Client: The target is a MOSC domain-containing protein from Chloroflexota. Its site mixes small nonpolar side chains with arginines and glutamates, so how should a nanobody cover the greasy patches while accommodating the charges?

The target sequence: MSNARVDSLHLHEQHGEPPRQVAEAAGTVGGGLIGDSHGNRPARAVLVVDRTTHDALGLTPGDLREQITVTGLSGVTTLAPGTEVRIGGLTLRVNGECEPCTHIGEMNGRADVEAFRTSLEHRRGALCTVVAVDGPVRVGDPVEVLVAA

The starting nanobody: AVQLQASGGGFVQPGGSLRLSCAASGFTFSDYTMGWFRQAPGKEREFVSYIWYIDDSTYYEDSVKGRFTISRDNSKNTVYLQMNSLRAEDTATYYCAAHRISKDGGDGSEILYWGQGTQVTVSS

Backbone model:
Amino acid sequence: MSNARVDSLHLHEQHGEPPRQVAEAAGTVGGGLIGDSHGNRPARAVLVVDRTTHDALGLTPGDLREQITVTGLSGVTTLAPGTEVRIGGLTLRVNGECEPCTHIGEMNGRADVEAFRTSLEHRRGALCTVVAVDGPVRVGDPVEVLVAA
Amino acid sequence: AVQLQASGGGFVQPGGSLRLSCAASGFTFSDYTMGWFRQAPGKEREFVSYIWYIDDSTYYEDSVKGRFTISRDNSKNTVYLQMNSLRAEDTATYYCAAHRISKDGGDGSEILYWGQGTQVTVSS
């Protein structure tokens, strides 16, 4: 049984502004979280990152511009495309892993942005689309990788 | 150049049917997830349907489930939307879209193309 849980949720409401941490969010099928600016980019509507990435690199949840930070799913970034993940009341389909670039290091004030980019390989997060909604997602909600039938 | 040309819209009575087509060029069609969105005047664009490029899995907004069917024909570079049991609230401009994750881009790059819309009007 997986003990994976939602650790934190962040909405990116305005371009160039810090994300806002929230306790719950609603989802939109074919998109992402309501109130988040990434929802009109279906293939990258929700970025999911496991907390082990933050812990390993001295980051705070939200620093990688993810909408959903989880615990207990350290392999999330490399889930195969097409994998579905239930996160609270949302079902997400993984489209692929997020490839890191140096811009995220600039946003985090890193002196060596290339070293930071390299440190994120295969742990930068999974890019997802919401494909079903049965209710909101809340901090503390269960996270479950669904096995294809 | 990339083009997505939607067609098949028109005027129809409630309960009627329409079939939309979107012909694509300028990219490798079979590598892209295809979808339909719609926008009524004064409203935000909303998701209607997707068909996943890997296994042709289909997804629908709740209000159209059971009435609309998305399909694709990779040999014709075309995605379709069969719309049955049409209702007045289905009146909108319908847009096709193509998207995928770019492997060469950083920071979650997406390639996203939008088509020109086709008008669907459902009126008695």

Consultant: Each round tests mutations against the parent, meaning the best design so far. All structures and outcomes here come from computation, with nothing measured at the bench.

Client: What does G108W do in the binder's CDR3?

Consultant: It is computed to be unfavorable. The parent's Gly108 hydrogen-bonds through its backbone to target Arg44. Tryptophan may crowd that contact, though the variant cannot be placed reliably.

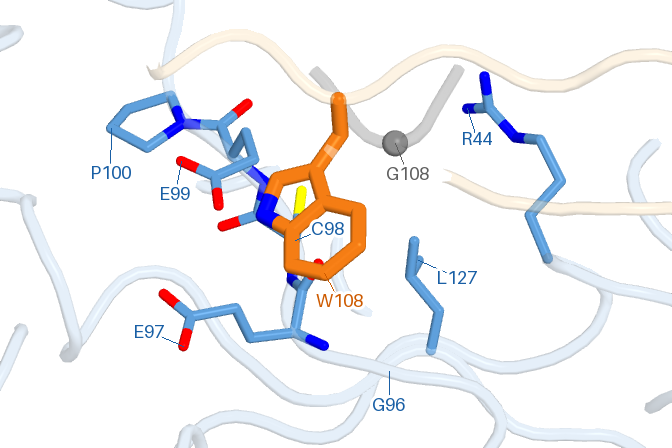
G108W overlaid on the parent's pose near target Arg44 and Glu99, with the old side chain gray, the new one orange and target residues blue. Throughout, dashed lines are the polar contacts of just the one model drawn; the description keeps to bonds found in a majority of the models.

Client: And Y50N in CDR2 with R100W in CDR3?

Consultant: The pair is expected to hurt. Binder Tyr50 rests against target Gly30, Pro42 and Thr129 and hydrogen-bonds to the Gly30 backbone, while binder Arg100 only grazes target Ala43. Asparagine offers less packing surface and tryptophan adds bulk, but the new arrangement is uncertain and neither can be blamed alone.

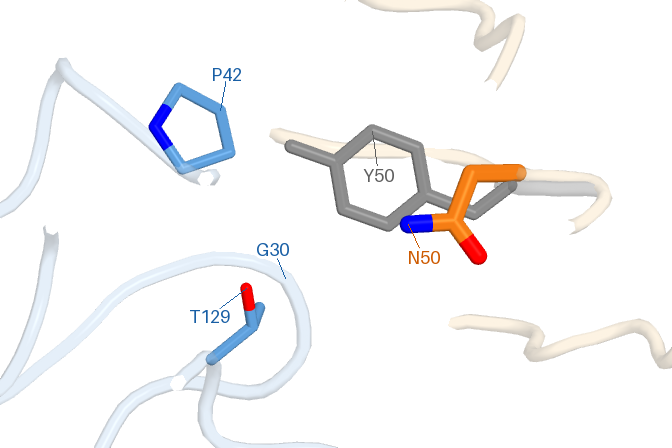
Y50N overlaid on the parent's pose, with target Gly30, Pro42 and Thr129.

Client: What about G108L?

Consultant: That is inferior by the score, with no dependable model of the complex. Since leucine and tryptophan both lose, glycine's small size or backbone freedom probably helps the loop approach target Arg44.

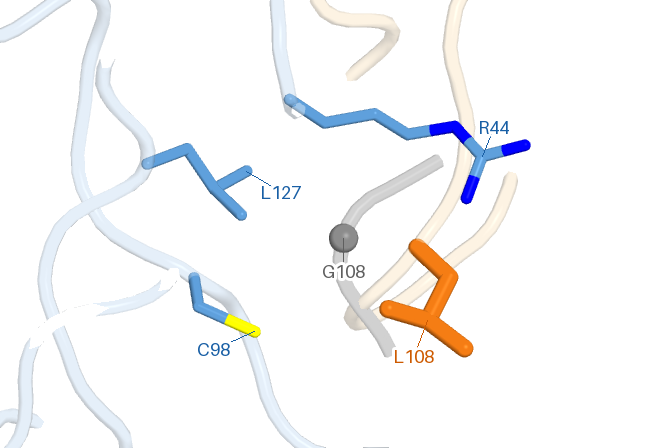
G108L beside target Arg44, Cys98 and Leu127.

Client: How does D55E fare in CDR2?

Consultant: It is expected to reduce affinity. Binder Asp55 forms a salt bridge with target Arg93. Glutamate keeps the charge but is one methylene longer, so reach may matter, although its placement is unresolved.

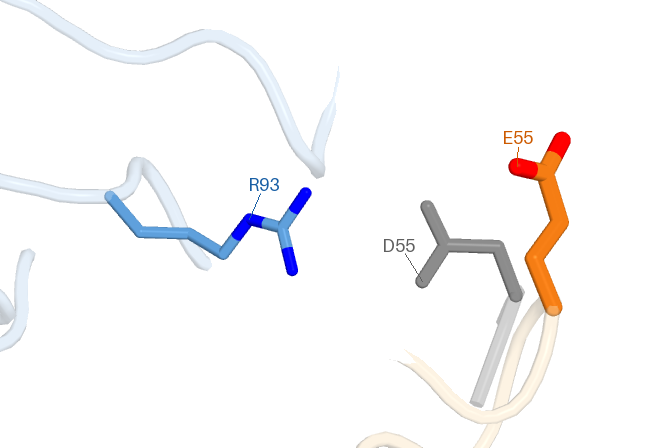
D55E superimposed on the parent's pose, with target Arg93.

Client: And S57Y, in the same loop?

Consultant: It is predicted to be damaging. Binder Ser57 just brushes target Arg93. A ring might crowd this edge, but there is no trustworthy structure to confirm that.

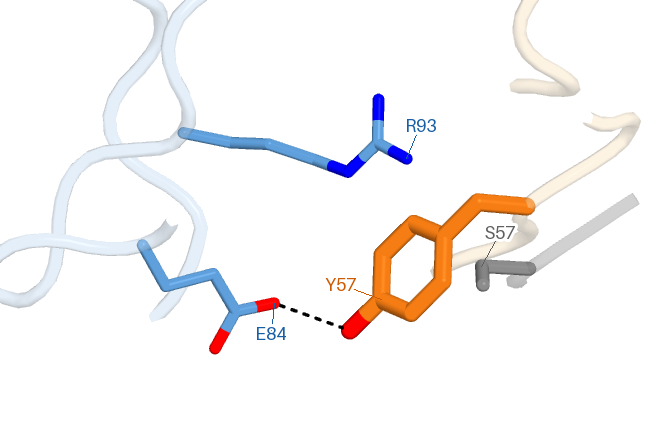
S57Y near target Glu84 and Arg93.

Client: What happens with H99K in CDR3?

Consultant: This is computed to be strongly unfavorable. Binder His99 lies against target Ala43. Lysine's position is uncertain, but its positive charge plausibly suits neither that nonpolar spot nor the flanking target arginines.

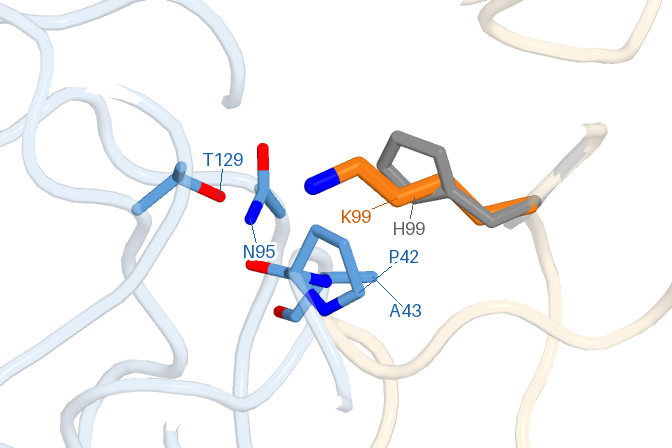
H99K overlaid on the parent's pose, with target Pro42, Ala43, Asn95 and Thr129.

Client: And D107K, further along CDR3?

Consultant: Reversing that charge is expected to hurt. Binder Asp107 pairs with target Arg124, touches Cys101, and uses its backbone to hydrogen-bond to target Arg44 and Glu99. Lysine would presumably turn the salt bridge into repulsion, though no clear binding mode emerges.

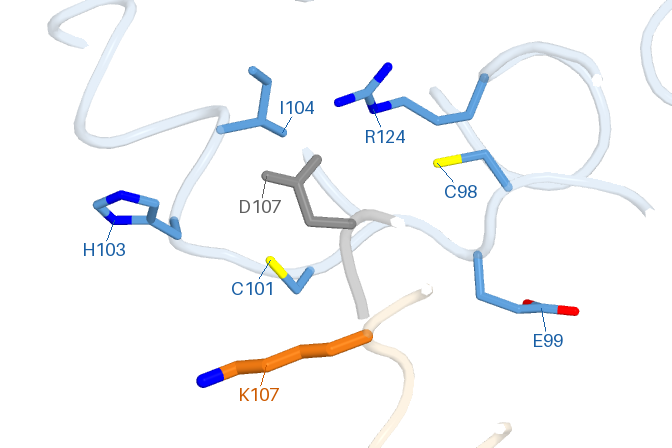
D107K superimposed on the parent's pose, with target Glu99, Cys101 and Arg124.

Client: What does W52F do in CDR2?

Consultant: It is predicted to be advantageous and gives the new parent. Tryptophan contacts target Gly82, Arg93 and Asn95, and phenylalanine keeps the first two. Elsewhere, binder Phe37 meets target Pro42, binder Ile101 reaches target Gly96, and binder Ser109 hydrogen-bonds to the target's Glu99 backbone. Binder Asp107 loses its links to target Glu99 and Arg124. The smaller ring may let the whole interface settle differently.

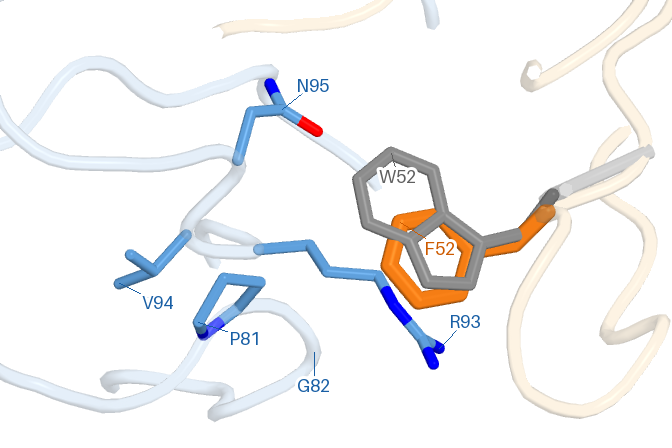
W52F with target Gly82, Arg93 and Asn95.

Client: How about D107L with E110G, both in CDR3?

Consultant: Together they are far inferior by the score. The parent's Asp107 touches target Cys101, and its Glu110 lies along target Arg41 and Arg44, forming a salt bridge with the latter. Removing two acids near these arginines is a likely cost, but the effects are inseparable and the variant's placement is doubtful.

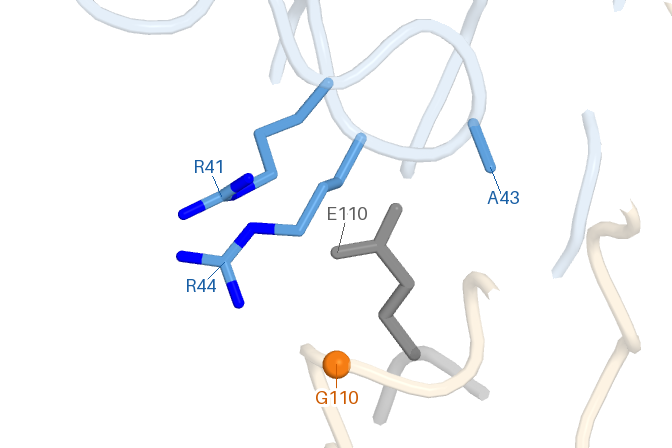
E110G overlaid on the parent's pose, with target Arg41, Ala43 and Arg44.

Client: And I101L, also in CDR3?

Consultant: It is predicted to be tolerated, about level with the parent, so isoleucine stays. Both isomers contact target Ala43, Asn95, Gly96 and Leu127, suggesting that either shape fits. Contacts elsewhere rearrange without net benefit.

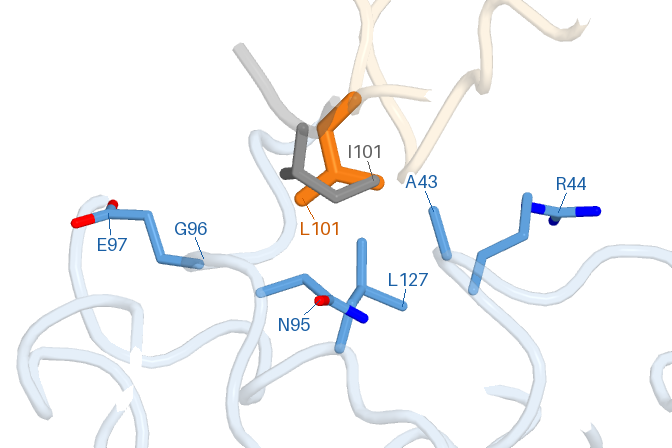
I101L among target Ala43, Asn95, Gly96 and Leu127.

Client: What of G106K with G108Y?

Consultant: That combination is expected to reduce affinity sharply. Binder Gly106 has no consistent partner, while Gly108 makes its backbone hydrogen bond to target Arg44. The new contacts are unknown. The result fits the earlier losses from bulk at 108, although lysine may contribute.

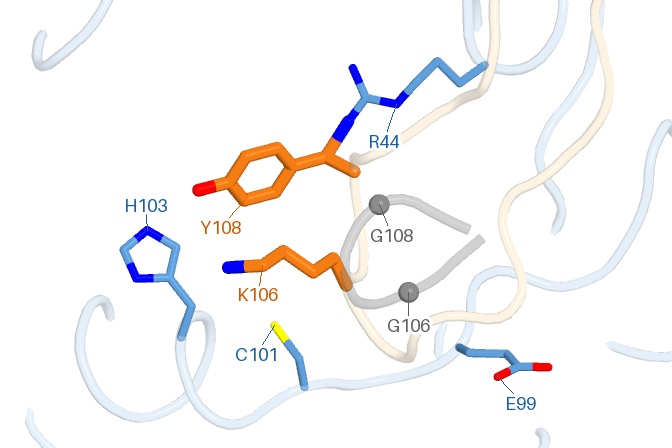
G106K and G108Y near target Arg44, Glu99, Cys101 and His103.

Client: And Y50L with H99M?

Consultant: They are computed to be strongly favorable, and both carry forward. In this parent Tyr50 hydrogen-bonds to target Asn95, whereas leucine merely skims target Gly30 and Thr129. Binder Met99 covers target Pro42 and Ala43, as histidine does. Binder Phe52 trades target Gly82 for Val131, and binder Asp107 gains hydrogen bonds to the target backbone at Glu99 and Cys101 as binder Ser109 loses its own. Flexible, uncharged methionine may suit this patch better than histidine or lysine, and leucine may free space while staying nonpolar, but neither can take the credit alone.

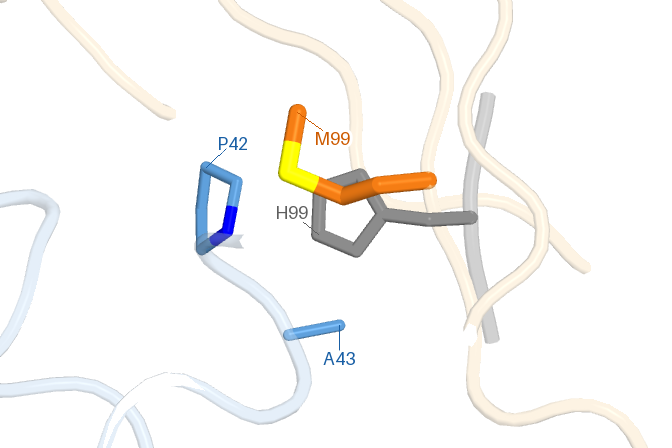
H99M beside target Pro42 and Ala43.

Client: What does E110Y do?

Consultant: It is predicted to be severely damaging. Binder Glu110 nestles against target Arg41, Ala43 and Arg44 and hydrogen-bonds to the Ala43 backbone. Tyrosine still touches both arginines and hydrogen-bonds to Arg41, but loses Ala43. That loss, along with the missing negative charge, probably outweighs the new bond.

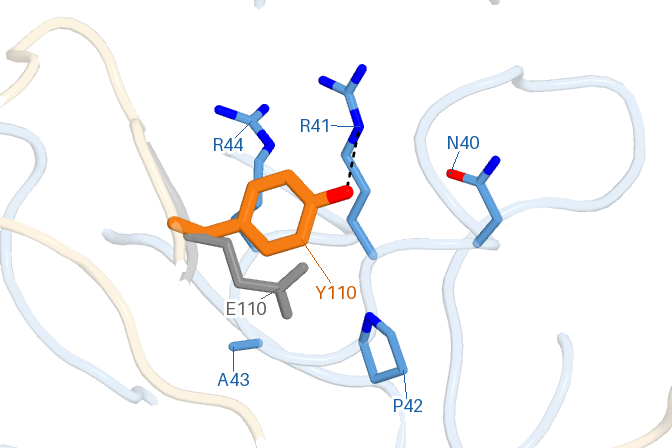
E110Y with target Arg41, Ala43 and Arg44.

Client: How do S57E and I101F fare together?

Consultant: They are expected to hurt badly. The parent's Ser57 now hydrogen-bonds to target Arg93, which glutamate hardly reaches. Binder Phe101 keeps target Asn95 and Leu127 and adds Gly96, but gives up isoleucine's contacts with Ala43 and Arg44. Binder Asp107 also leaves target Glu99 and Cys101. The ring may displace CDR3, though either mutation could be responsible.

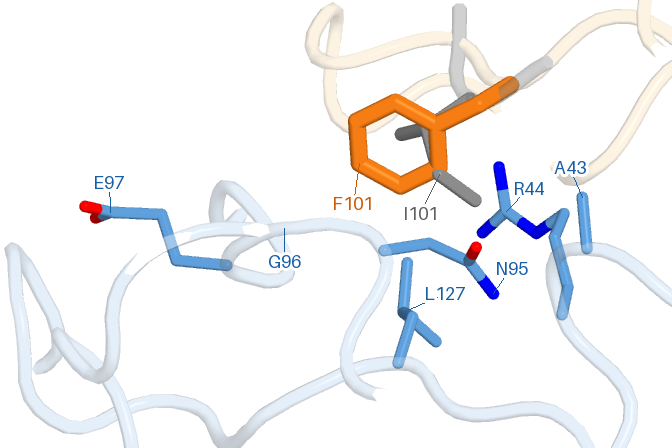
I101F among target Ala43, Arg44, Asn95, Gly96 and Leu127.

Client: And Y59I in CDR2?

Consultant: It is expected to enhance affinity and is kept. Binder Tyr59 hydrogen-bonds to target Glu84 and Arg93 and leans on Arg93 and Val131. Isoleucine instead sits against target Val29 and Val131, and binder Phe52 gains target Thr129. Binder Ser57, Met99 and Asp107 lose contacts with target Arg93, Ala43 and Glu99, respectively. Matching an aliphatic side chain to two valines appears to outweigh those losses.

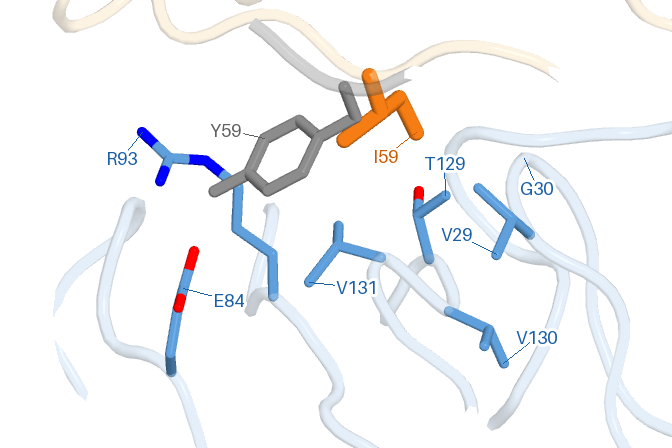
Y59I with target Val29, Glu84, Arg93 and Val131.

Client: Which design comes out best overall?

Consultant: The one carrying Y50L, W52F, Y59I and H99M. It is far superior to the start by the score, and its interface is predicted with confidence.

Its sequence: AVQLQASGGGFVQPGGSLRLSCAASGFTFSDYTMGWFRQAPGKEREFVSLIFYIDDSTIYEDSVKGRFTISRDNSKNTVYLQMNSLRAEDTATYYCAAMRISKDGGDGSEILYWGQGTQVTVSS

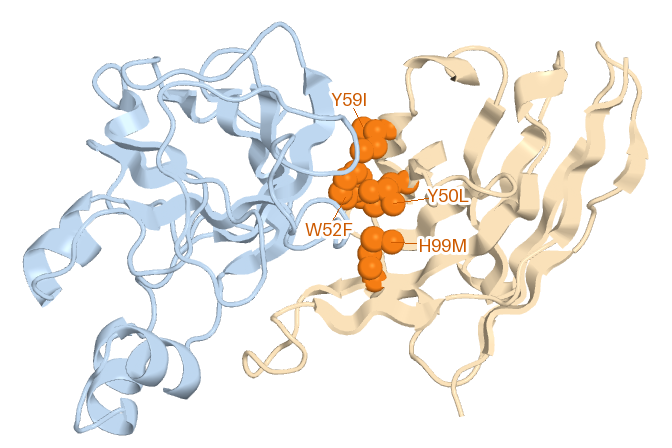
The final complex, with the target pale blue, the binder pale orange and side chains that differ from the start as orange spheres.

Client: So what does this target want from a binder?

Consultant: The predictions favor moderately sized nonpolar side chains across the site. The binder's framework Phe37 and Phe47 cover target Pro42 and Val29, respectively. In CDR2, Phe52 spans target Arg93, Thr129 and Val131, Ile54 meets target Pro81, and Ile59 fits the two valines. In CDR3, they favor Met99 against target Pro42, in company with Leu50 from CDR2, and isoleucine or leucine at 101 against target Leu127.

They also favor acids facing arginines: binder Asp55 with target Arg93, and binder Glu110 with target Arg41 and Arg44. On the binder, they argue against bulk at Gly108, lysine at 99 or 107, tyrosine at 57 or 110, and even lengthening Asp55 to glutamate.